# Reading an antibody interface on a helix-turn-helix regulator

The surface this antibody covers is a helix rich in lysine and arginine, the short loop that follows it, and a neighboring stretch nearer the N-terminus. It belongs to a helix-turn-helix transcriptional regulator from an unclassified Chloroflexota bacterium, and the sequence may be just one domain of that protein.

Target: MVRTDDARLEQRVQHRGMDEVPVPSSRKREVLELVAAGYATKQIAARLGISTAAVDKHLRQLFRRYGVPNRAALVGAAYRRAHIA

Starting antibody Fv: VH: QVQLKESGPGLVAPSQSLSITCTVSGLSLTSFNVNWVRQPPGKGLEWLGMIWANGSTSYNSTLKSRLSISKDNSKSQIFLKMNSLQTIDDARYYCVREDLRREPESYWGQGTLVTVSA VL: QAVVTQESALTTSPGETVTLTCRSSTGASIKDYDVNWVQEKPDHLFTGLIGADNNRVPGVPARFSGSLIGDKAALTITGAQTEDEAIYFCALFYSDSWVFGGGTKLTVL

Computed backbone of the complex, before any changes:
């Protein structure tokens, strides 16, 4: 079952002819969106009800997935792939 | 189908520099991270460093002063350079690709043997 | 720098289930690392088996699975085959660096 947001993002990725990096899973997607909105690690942890260590692990996985070593580059890479608005 | 192939000098004199080229076919180098790993004869694996898809680099802290990793996206090549080789640097050197399309996974080249000998 | 510990050797028989383990000596819990498993076969043939979040690399037989058991990462081979005789490395990723374990030599008799 594809949610409206997921379907729209998948369509935008296909339309732009970008890399075939899939849209991240639900939890990693939530972390990515909050990073893009400017939230700090502690704020993300509080908002999602998880530890800061868990947020950091999701971030490290996102960095590797998008091929970038830091938050600023992560947001840019995700925008270029239309994974975030 | 993505393939990785390492090409190196085989034999290097002590104190000289090593250059190894990893040639990738099948996908753009902007699509994945590439790691360099070595295995000394009869020993385990040692991570040397990586080049991220965006061109940034990360290095094994104990070797960082002697290492340089770079790439040429237009040639689909990744380069490992290592200075001041000694016999402790004898190893088979590998480039290892991470698949960015899902959770990171590794795909290995065949490796190239480097021997440091006078 | 983390020290990653694996069994040096294990022996099993065809059809048996065997579990290889991997742990870190650092203060960070194993659950905080990304854990990969890699197989080495003769003539320096390396194959990735298990990636982050215990995802099996495409093409790897379903008998290979990764998990967390207590403070260790585990690679389980359910119904071991003679061709599974190999050396198995775990690798832990934290921050921007990998660290490999020493490898486990699996013998299938």
């Amino acid at each position: 079952m594809v949610r409206t947001d997921d379907a729209r993002l998948e369509q935008r990725v296909q339309h732009r002819g970008m890399d075939e990096v899939p849209v991240p899973s639900s939890r990693k997607r939530e972390v990515l969106e909050l990073v893009a909105a400017g939230y700090a690690t502690k704020q993300i942890a509080a908002r999602l009800g998880i530890s800061t260590a868990a947020v950091d692990k999701h971030l490290r996985q996102l960095f590797r997935r998008y091929g970038v070593p830091n938050r600023a580059a992560l947001v840019g890479a995700a925008y270029r792939r239309a994974h975030i608005a | 189908q993505v393939q990785l192939k390492e090409s190196g000098p085989g034999l290097v004199a002590p104190s000289q520099s090593l250059s190894i080229t990893c040639t990738v076919s099948g996908l753009s180098l902007t699509s994945f991270n590439v790691n360099w790993v070595r295995q000394p004869p009869g020993k385990g694996l040692e991570w040397l460093g990586m080049i991220w898809a965006n061109g940034s680099t990360s290095y094994n802290s104990t070797l960082k002063s002697r290492l340089s990793i770079s790439k040429d996206n237009s040639k689909s090549q990744i380069f490992l350079k290592m200075n001041s080789l000694q016999t402790i640097d004898d190893a088979r050197y590998y480039c290892v690709r991470e698949d960015l399309r899902r959770e990171p996974e590794s795909y290995w080249g065949q490796g190239t043997l480097v021997t440091v000998s006078a | 720098q983390a020290v990653v510990t694996q069994e040096s050797a294990l022996t099993t028989s065809p059809g048996e289930t065997v579990t290889l383990t991997c742990r870190s000596s650092t203060g960070a819990s194993i659950k905080d690392y990304d854990v990969n498993w890699v197989q080495e076969k003769p003539d320096h043939l390396f194959t990735g088996l298990i990636g982050a979040d215990n995802n099996r690399v495409p093409g790897v037989p379903a008998r290979f699975s990764g998990s967390l058991i207590g403070d260790k990462a585990a690679l389980t081979i359910t119904g071991a085959q003679t061709e599974d005789e190999a050396i198995y490395f775990c690798a832990l990723f934290y921050s921007d660096s990998w660290v490999f374990g020493g490898g486990t030599k699996l013998t299938v008799l």

Every structure here is computed, and each gain or loss in binding is a prediction of how good the modelled interface is, with nothing measured. Numbering runs sequentially along each chain and follows no antibody scheme. Antibody residues are marked heavy or light, and the others belong to the target. Each step is compared with the parent, the best design up to that point.

## CDR-H3 and the edge of the heavy chain

The opening step pairs heavy R102F with heavy P104E, and the calculation is indifferent to it. Heavy Arg102 only grazes Pro22 and Arg65, and the phenylalanine likewise only grazes Val13. Heavy Pro104 rests against Arg64, whereas the glutamate makes a hydrogen bond to it involving the backbone. Heavy Arg101 also picks up contacts with Met18 and Asp19. New contacts need not add up to a better interface, and the parent stays.

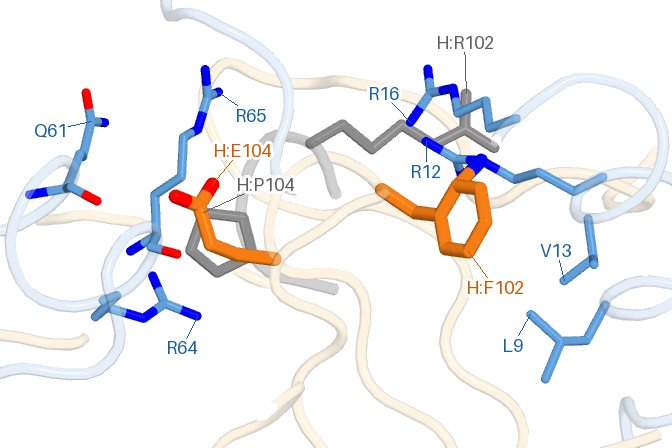
Heavy R102F and P104E near target Val13, Gln61, Arg64 and Arg65, with old side chains in gray, new ones in orange and target residues in blue. In every panel, a dashed line is a polar contact in that particular model; the text goes by what most predictions agree on, which may be fewer bonds.

Heavy T30V with heavy S56G is also neither favored nor disfavored. Heavy Thr30, in CDR-H1, lies at the fringe near Asp19 and Arg81. The pose shifts in the variant, and the valine settles against Gly17. In CDR-H2, heavy Ser56 leans on Pro69, a contact the glycine gives up. Either the changes offset each other or neither matters much, and they are not kept.

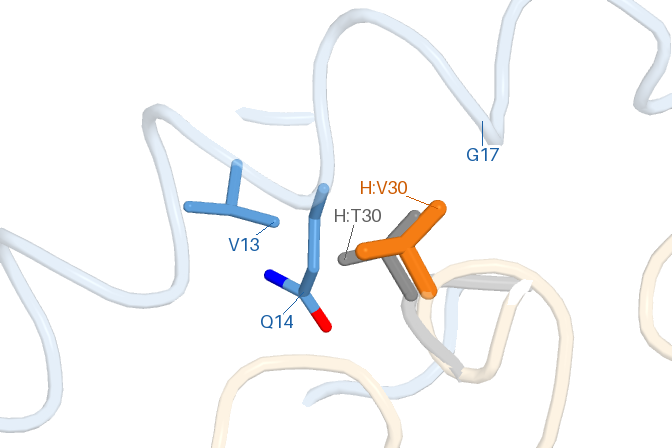
Heavy T30V beside target Val13, Gln14 and Gly17.

## Around Arg64 and the loop beyond it

The calculation disfavors heavy N33Q combined with light A52Y. In the parent, heavy Asn33 hydrogen-bonds to the backbone of Arg64, and light Ala52 sits just within reach of Gln61 and Arg64. The variant cannot be placed on the target with confidence, so its contacts are unknown. A longer amide could overshoot the backbone, or a tyrosine could crowd the helix, but the pair does not tell us which. Both are dropped.

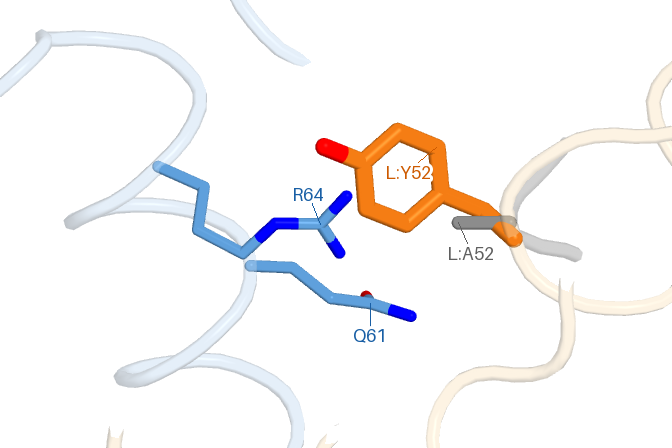
Light A52Y, overlaid on the parent's pose, with target Gln61 and Arg64.

Heavy N33S together with heavy E98Q is disfavored too. The parent holds Arg64 through its backbone, using heavy Asn33, and through its charge, using a salt bridge from heavy Glu98 in CDR-H3. Serine may be too short for the first job, and glutamine lacks the charge for the second. With no reliable pose for the variant, these remain inferences, and the parent stands.

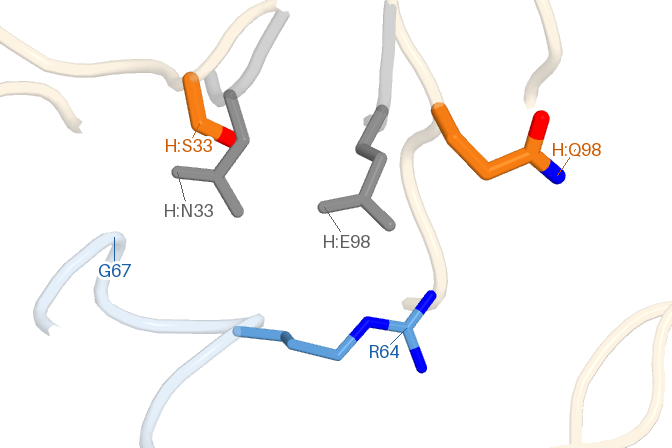
Heavy N33S and E98Q, overlaid on the parent's pose, with target Arg64 and Gly67.

Heavy S56W, made alone, is disfavored by the calculation and discarded. The small serine fits against Pro69, while the tryptophan leaves the binding mode uncertain. Aromatic rings often stack well on proline, but they need room, and this spot may not offer it.

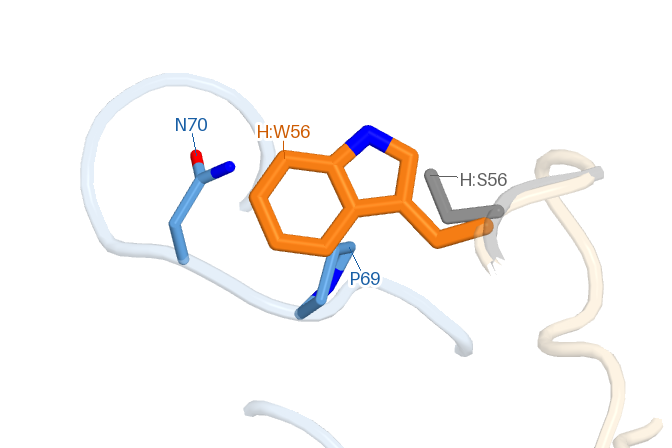
Heavy S56W, overlaid on the parent's pose, next to target Pro69 and Asn70.

Next come heavy T30I and heavy E98I, a pair the calculation disfavors. Heavy Thr30 has only glancing contacts to lose, but an isoleucine at heavy 98 cannot form the salt bridge to Arg64. No dependable pose emerges. Since the similar valine was tolerated at heavy 30 in an earlier pair, the lost charge is the likelier cause, though it is not tested alone. Neither substitution is kept.

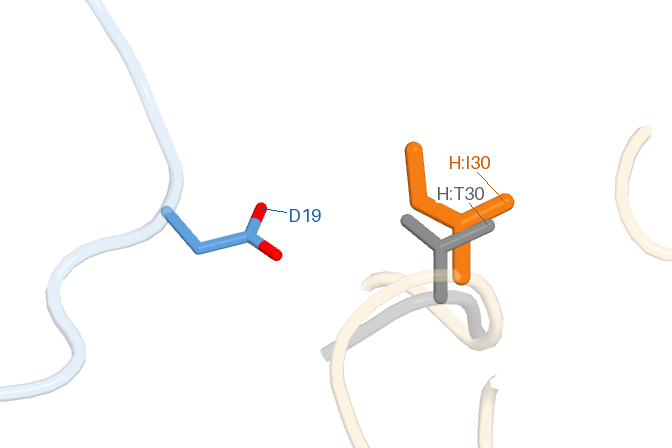
Heavy T30I, overlaid on the parent's pose, near target Asp19.

Heavy W52Q with light F93L is disfavored and set aside. Heavy Trp52 spreads its ring across Phe63, Arg64, Gly67, Val68 and Pro69, where the helix turns into the loop. Light Phe93, in CDR-L3, lies against Arg64. Flat rings suit both a shallow surface and the flat end of an arginine. Glutamine and leucine offer no such face, which may be why the model cannot settle on a pose.

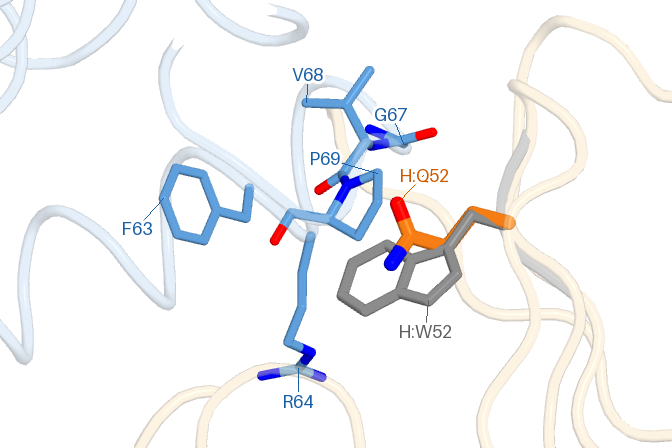
Heavy W52Q, overlaid on the parent's pose, with target Phe63, Arg64, Gly67, Val68 and Pro69.

## CDR-L1 and CDR-H2 along the helix and loop

On its own, light D34G is disfavored by the calculation. Light Asp34 packs against Gln61, hydrogen-bonds to it and forms a salt bridge with Arg64, tying together neighboring turns of the helix. Glycine has no side chain for any of this, and the predicted complex becomes unreliable. Because the substitution is isolated, it is direct evidence that the model depends on this aspartate, which stays.

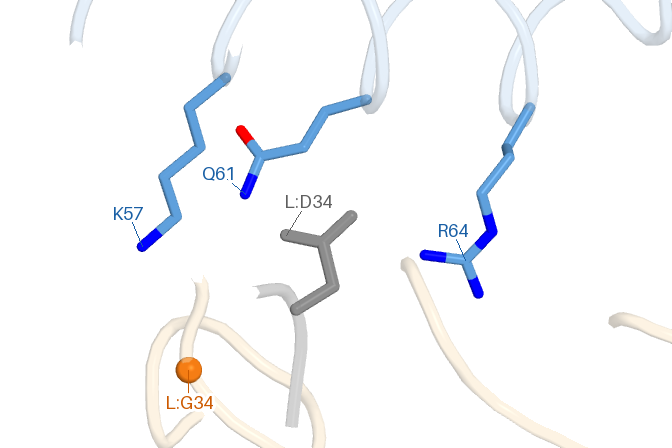
Light D34G, overlaid on the parent's pose, facing target Lys57, Gln61 and Arg64.

The calculation also disfavors heavy A53Y paired with light K31L. Heavy Ala53 sits against Gly67, with a hydrogen bond between their backbones, and light Lys31 has a backbone hydrogen bond with Lys57. Such bonds can in principle survive a change of side chain, but they need a close approach that a bulky tyrosine might prevent. The variant has no trustworthy pose to show which substitution is responsible, and both are abandoned.

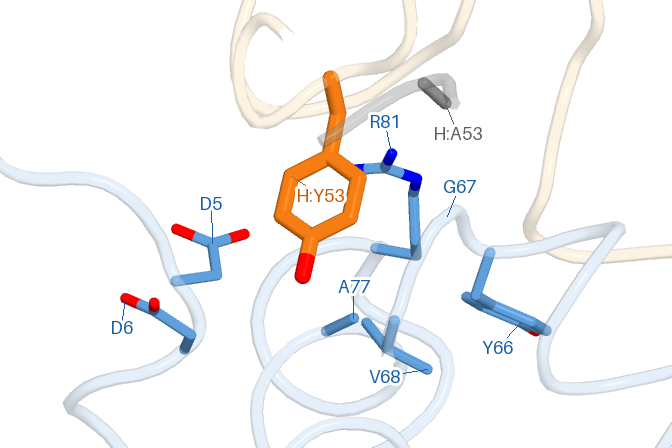
Heavy A53Y among target residues including Tyr66, Gly67, Val68 and Arg81.

Heavy S56F is disfavored as a single substitution and is not retained. The serine's contact with Pro69 gives way to an uncertain placement, just as with tryptophan. The shared result points toward ring bulk as the difficulty.

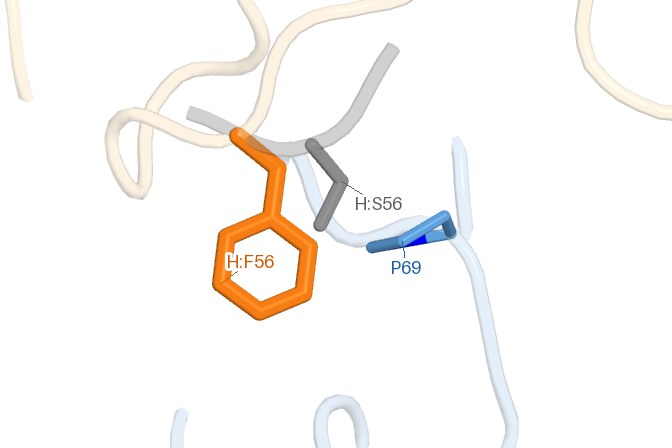
Heavy S56F beside target Pro69.

Heavy S56G, now without a partner, leaves the calculation essentially unmoved. The glycine makes no lasting contact with the target, so the serine's touch on Pro69 appears dispensable. Taken together, the variants suggest that staying small matters more here than making contact. With nothing gained, the serine remains.

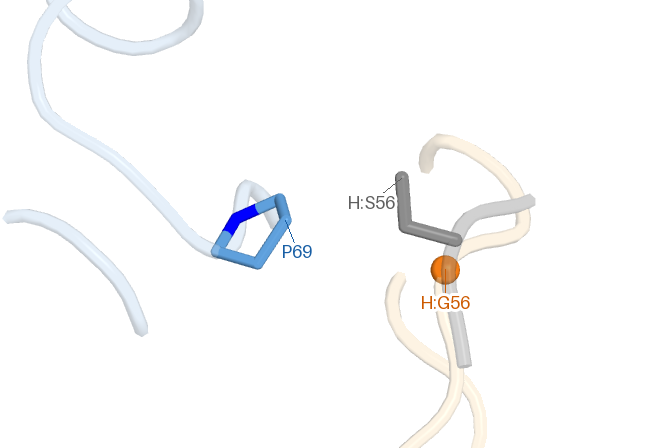
Heavy S56G beside target Pro69.

Combining heavy E103D with light D34G gives a design the calculation disfavors. Heavy Glu103 forms a salt bridge with Arg65, and aspartate keeps that charge on a shorter reach. Light Asp34 is again removed from Gln61 and Arg64, and again the pose is uncertain. Light D34G did this unaided, so the step says little about heavy 103. The parent is unchanged.

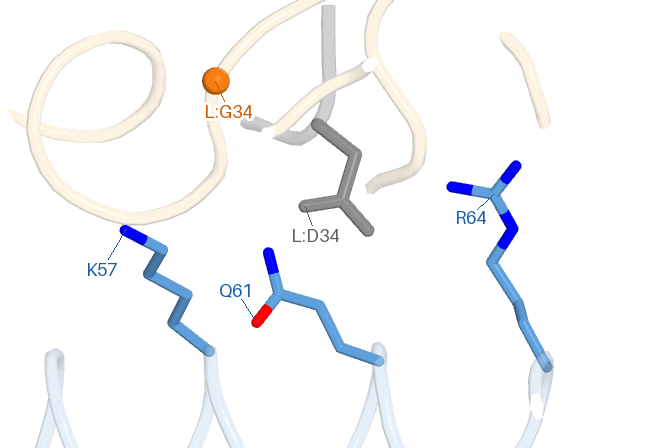
Light D34G with target Lys57, Gln61 and Arg64.

## CDR-H3 and CDR-L3 at the end of the helix

Heavy R101G with light S95G is favored by the calculation. Heavy Arg101 lies against Glu20 and Pro22, whereas the glycine bonds backbone to backbone with Arg65. Next door, heavy Leu100 gains packing on Val21 and Tyr66, while heavy Pro104 loses its packing on Arg64. Light 95 only brushes Arg60, before and after. Shedding a long, positive side chain may let CDR-H3 settle closer to this basic helix, although the light substitution could contribute too. Both pass into the new parent.

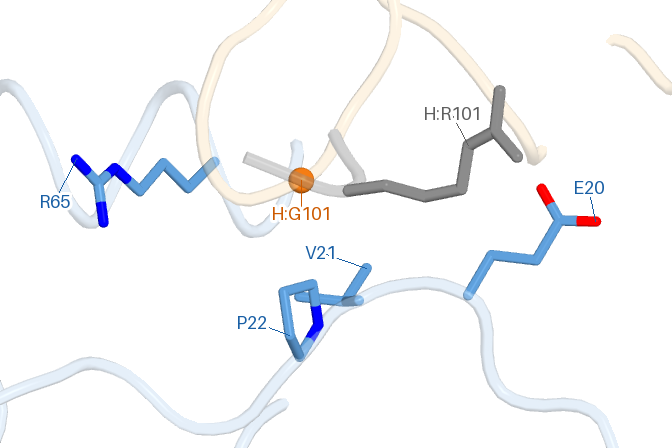
Heavy R101G with target Glu20, Val21, Pro22 and Arg65.

The calculation favors heavy S106F, which is carried forward as well. Heavy Ser106 has no steady contact with the target, and the phenylalanine only skims Arg64. So light a touch does not explain the gain. The ring might support the base of CDR-H3, but that is conjecture.

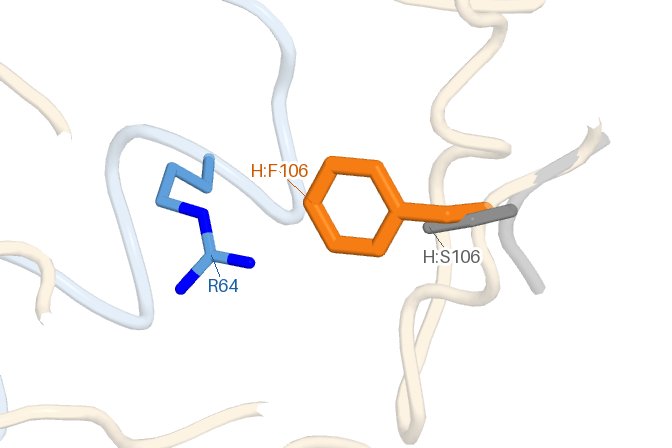
Heavy S106F near target Arg64.

Heavy P104G together with light F93Y is strongly favored, and both are adopted. In this parent, heavy Pro104 grazes Arg64 and Arg65, and the glycine grazes only Arg64. Light 93 packs on Arg60 and Arg64 as either phenylalanine or tyrosine, so the aromatic face is preserved. The clearer change is at heavy Glu103, which gains salt bridges to Lys28 and Arg65 and packs on Arg65, while heavy Arg102 loses a backbone hydrogen bond with that arginine.

Replacing a rigid proline with glycine may free the loop to aim its glutamate at these positive charges. Glutamate at heavy 104 brought no gain earlier, though with a different partner and parent. The share due to the tyrosine cannot be separated out.

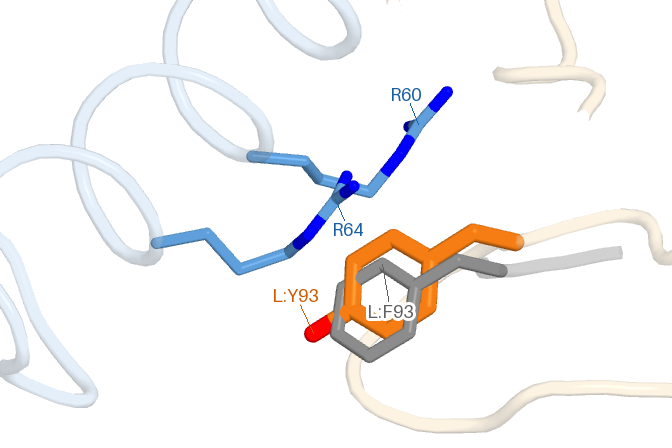
Light F93Y against target Arg60 and Arg64.

## The resulting interface

The best design carries heavy R101G, P104G and S106F with light F93Y and S95G. The calculation favors it far above the start and models its interface with confidence.

Final antibody Fv: VH: QVQLKESGPGLVAPSQSLSITCTVSGLSLTSFNVNWVRQPPGKGLEWLGMIWANGSTSYNSTLKSRLSISKDNSKSQIFLKMNSLQTIDDARYYCVREDLGREGEFYWGQGTLVTVSA VL: QAVVTQESALTTSPGETVTLTCRSSTGASIKDYDVNWVQEKPDHLFTGLIGADNNRVPGVPARFSGSLIGDKAALTITGAQTEDEAIYFCALYYGDSWVFGGGTKLTVL

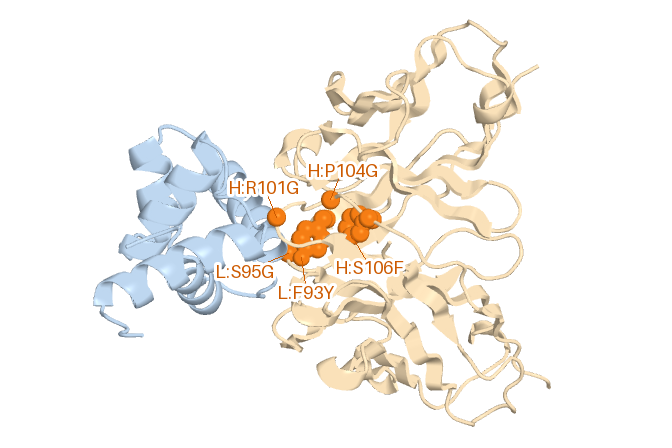
The whole final complex, with the target in pale blue, the antibody in pale orange and side chains that differ from the start as orange spheres.

## What this target wants from a binder

The predictions favor a binder that surrounds Arg64 with acidic and aromatic side chains. Light Asp34 and heavy Glu98 supply the negative charge, while heavy Trp52, light Tyr93 and light Trp98 supply the rings, and heavy Asn33 holds the backbone. Light Asp34 has the most direct support, since the others were changed only in pairs or left untested. Further acids meet the nearby polar residues: heavy Glu103 pairs with Lys28 and Arg65, and light Asp53 with Lys28 and Gln61.

At the end of the helix, the favored designs fit closely. Heavy Ala53 and Asn54 bond to the backbone of Gly67, heavy Gly101 bonds to that of Arg65, and heavy Leu100 provides a hydrophobic contact with Val21 and Tyr66. Glycines at heavy 101 and 104 are favored in company with their light-chain partners, and phenylalanine at heavy 106 is favored in its own right.

The predictions argue against large aromatic residues at heavy 56 and against stripping the side chain from light 34. More tentatively, they discourage neutralizing heavy 98, altering heavy 33, enlarging heavy 53 or removing the rings around Arg64.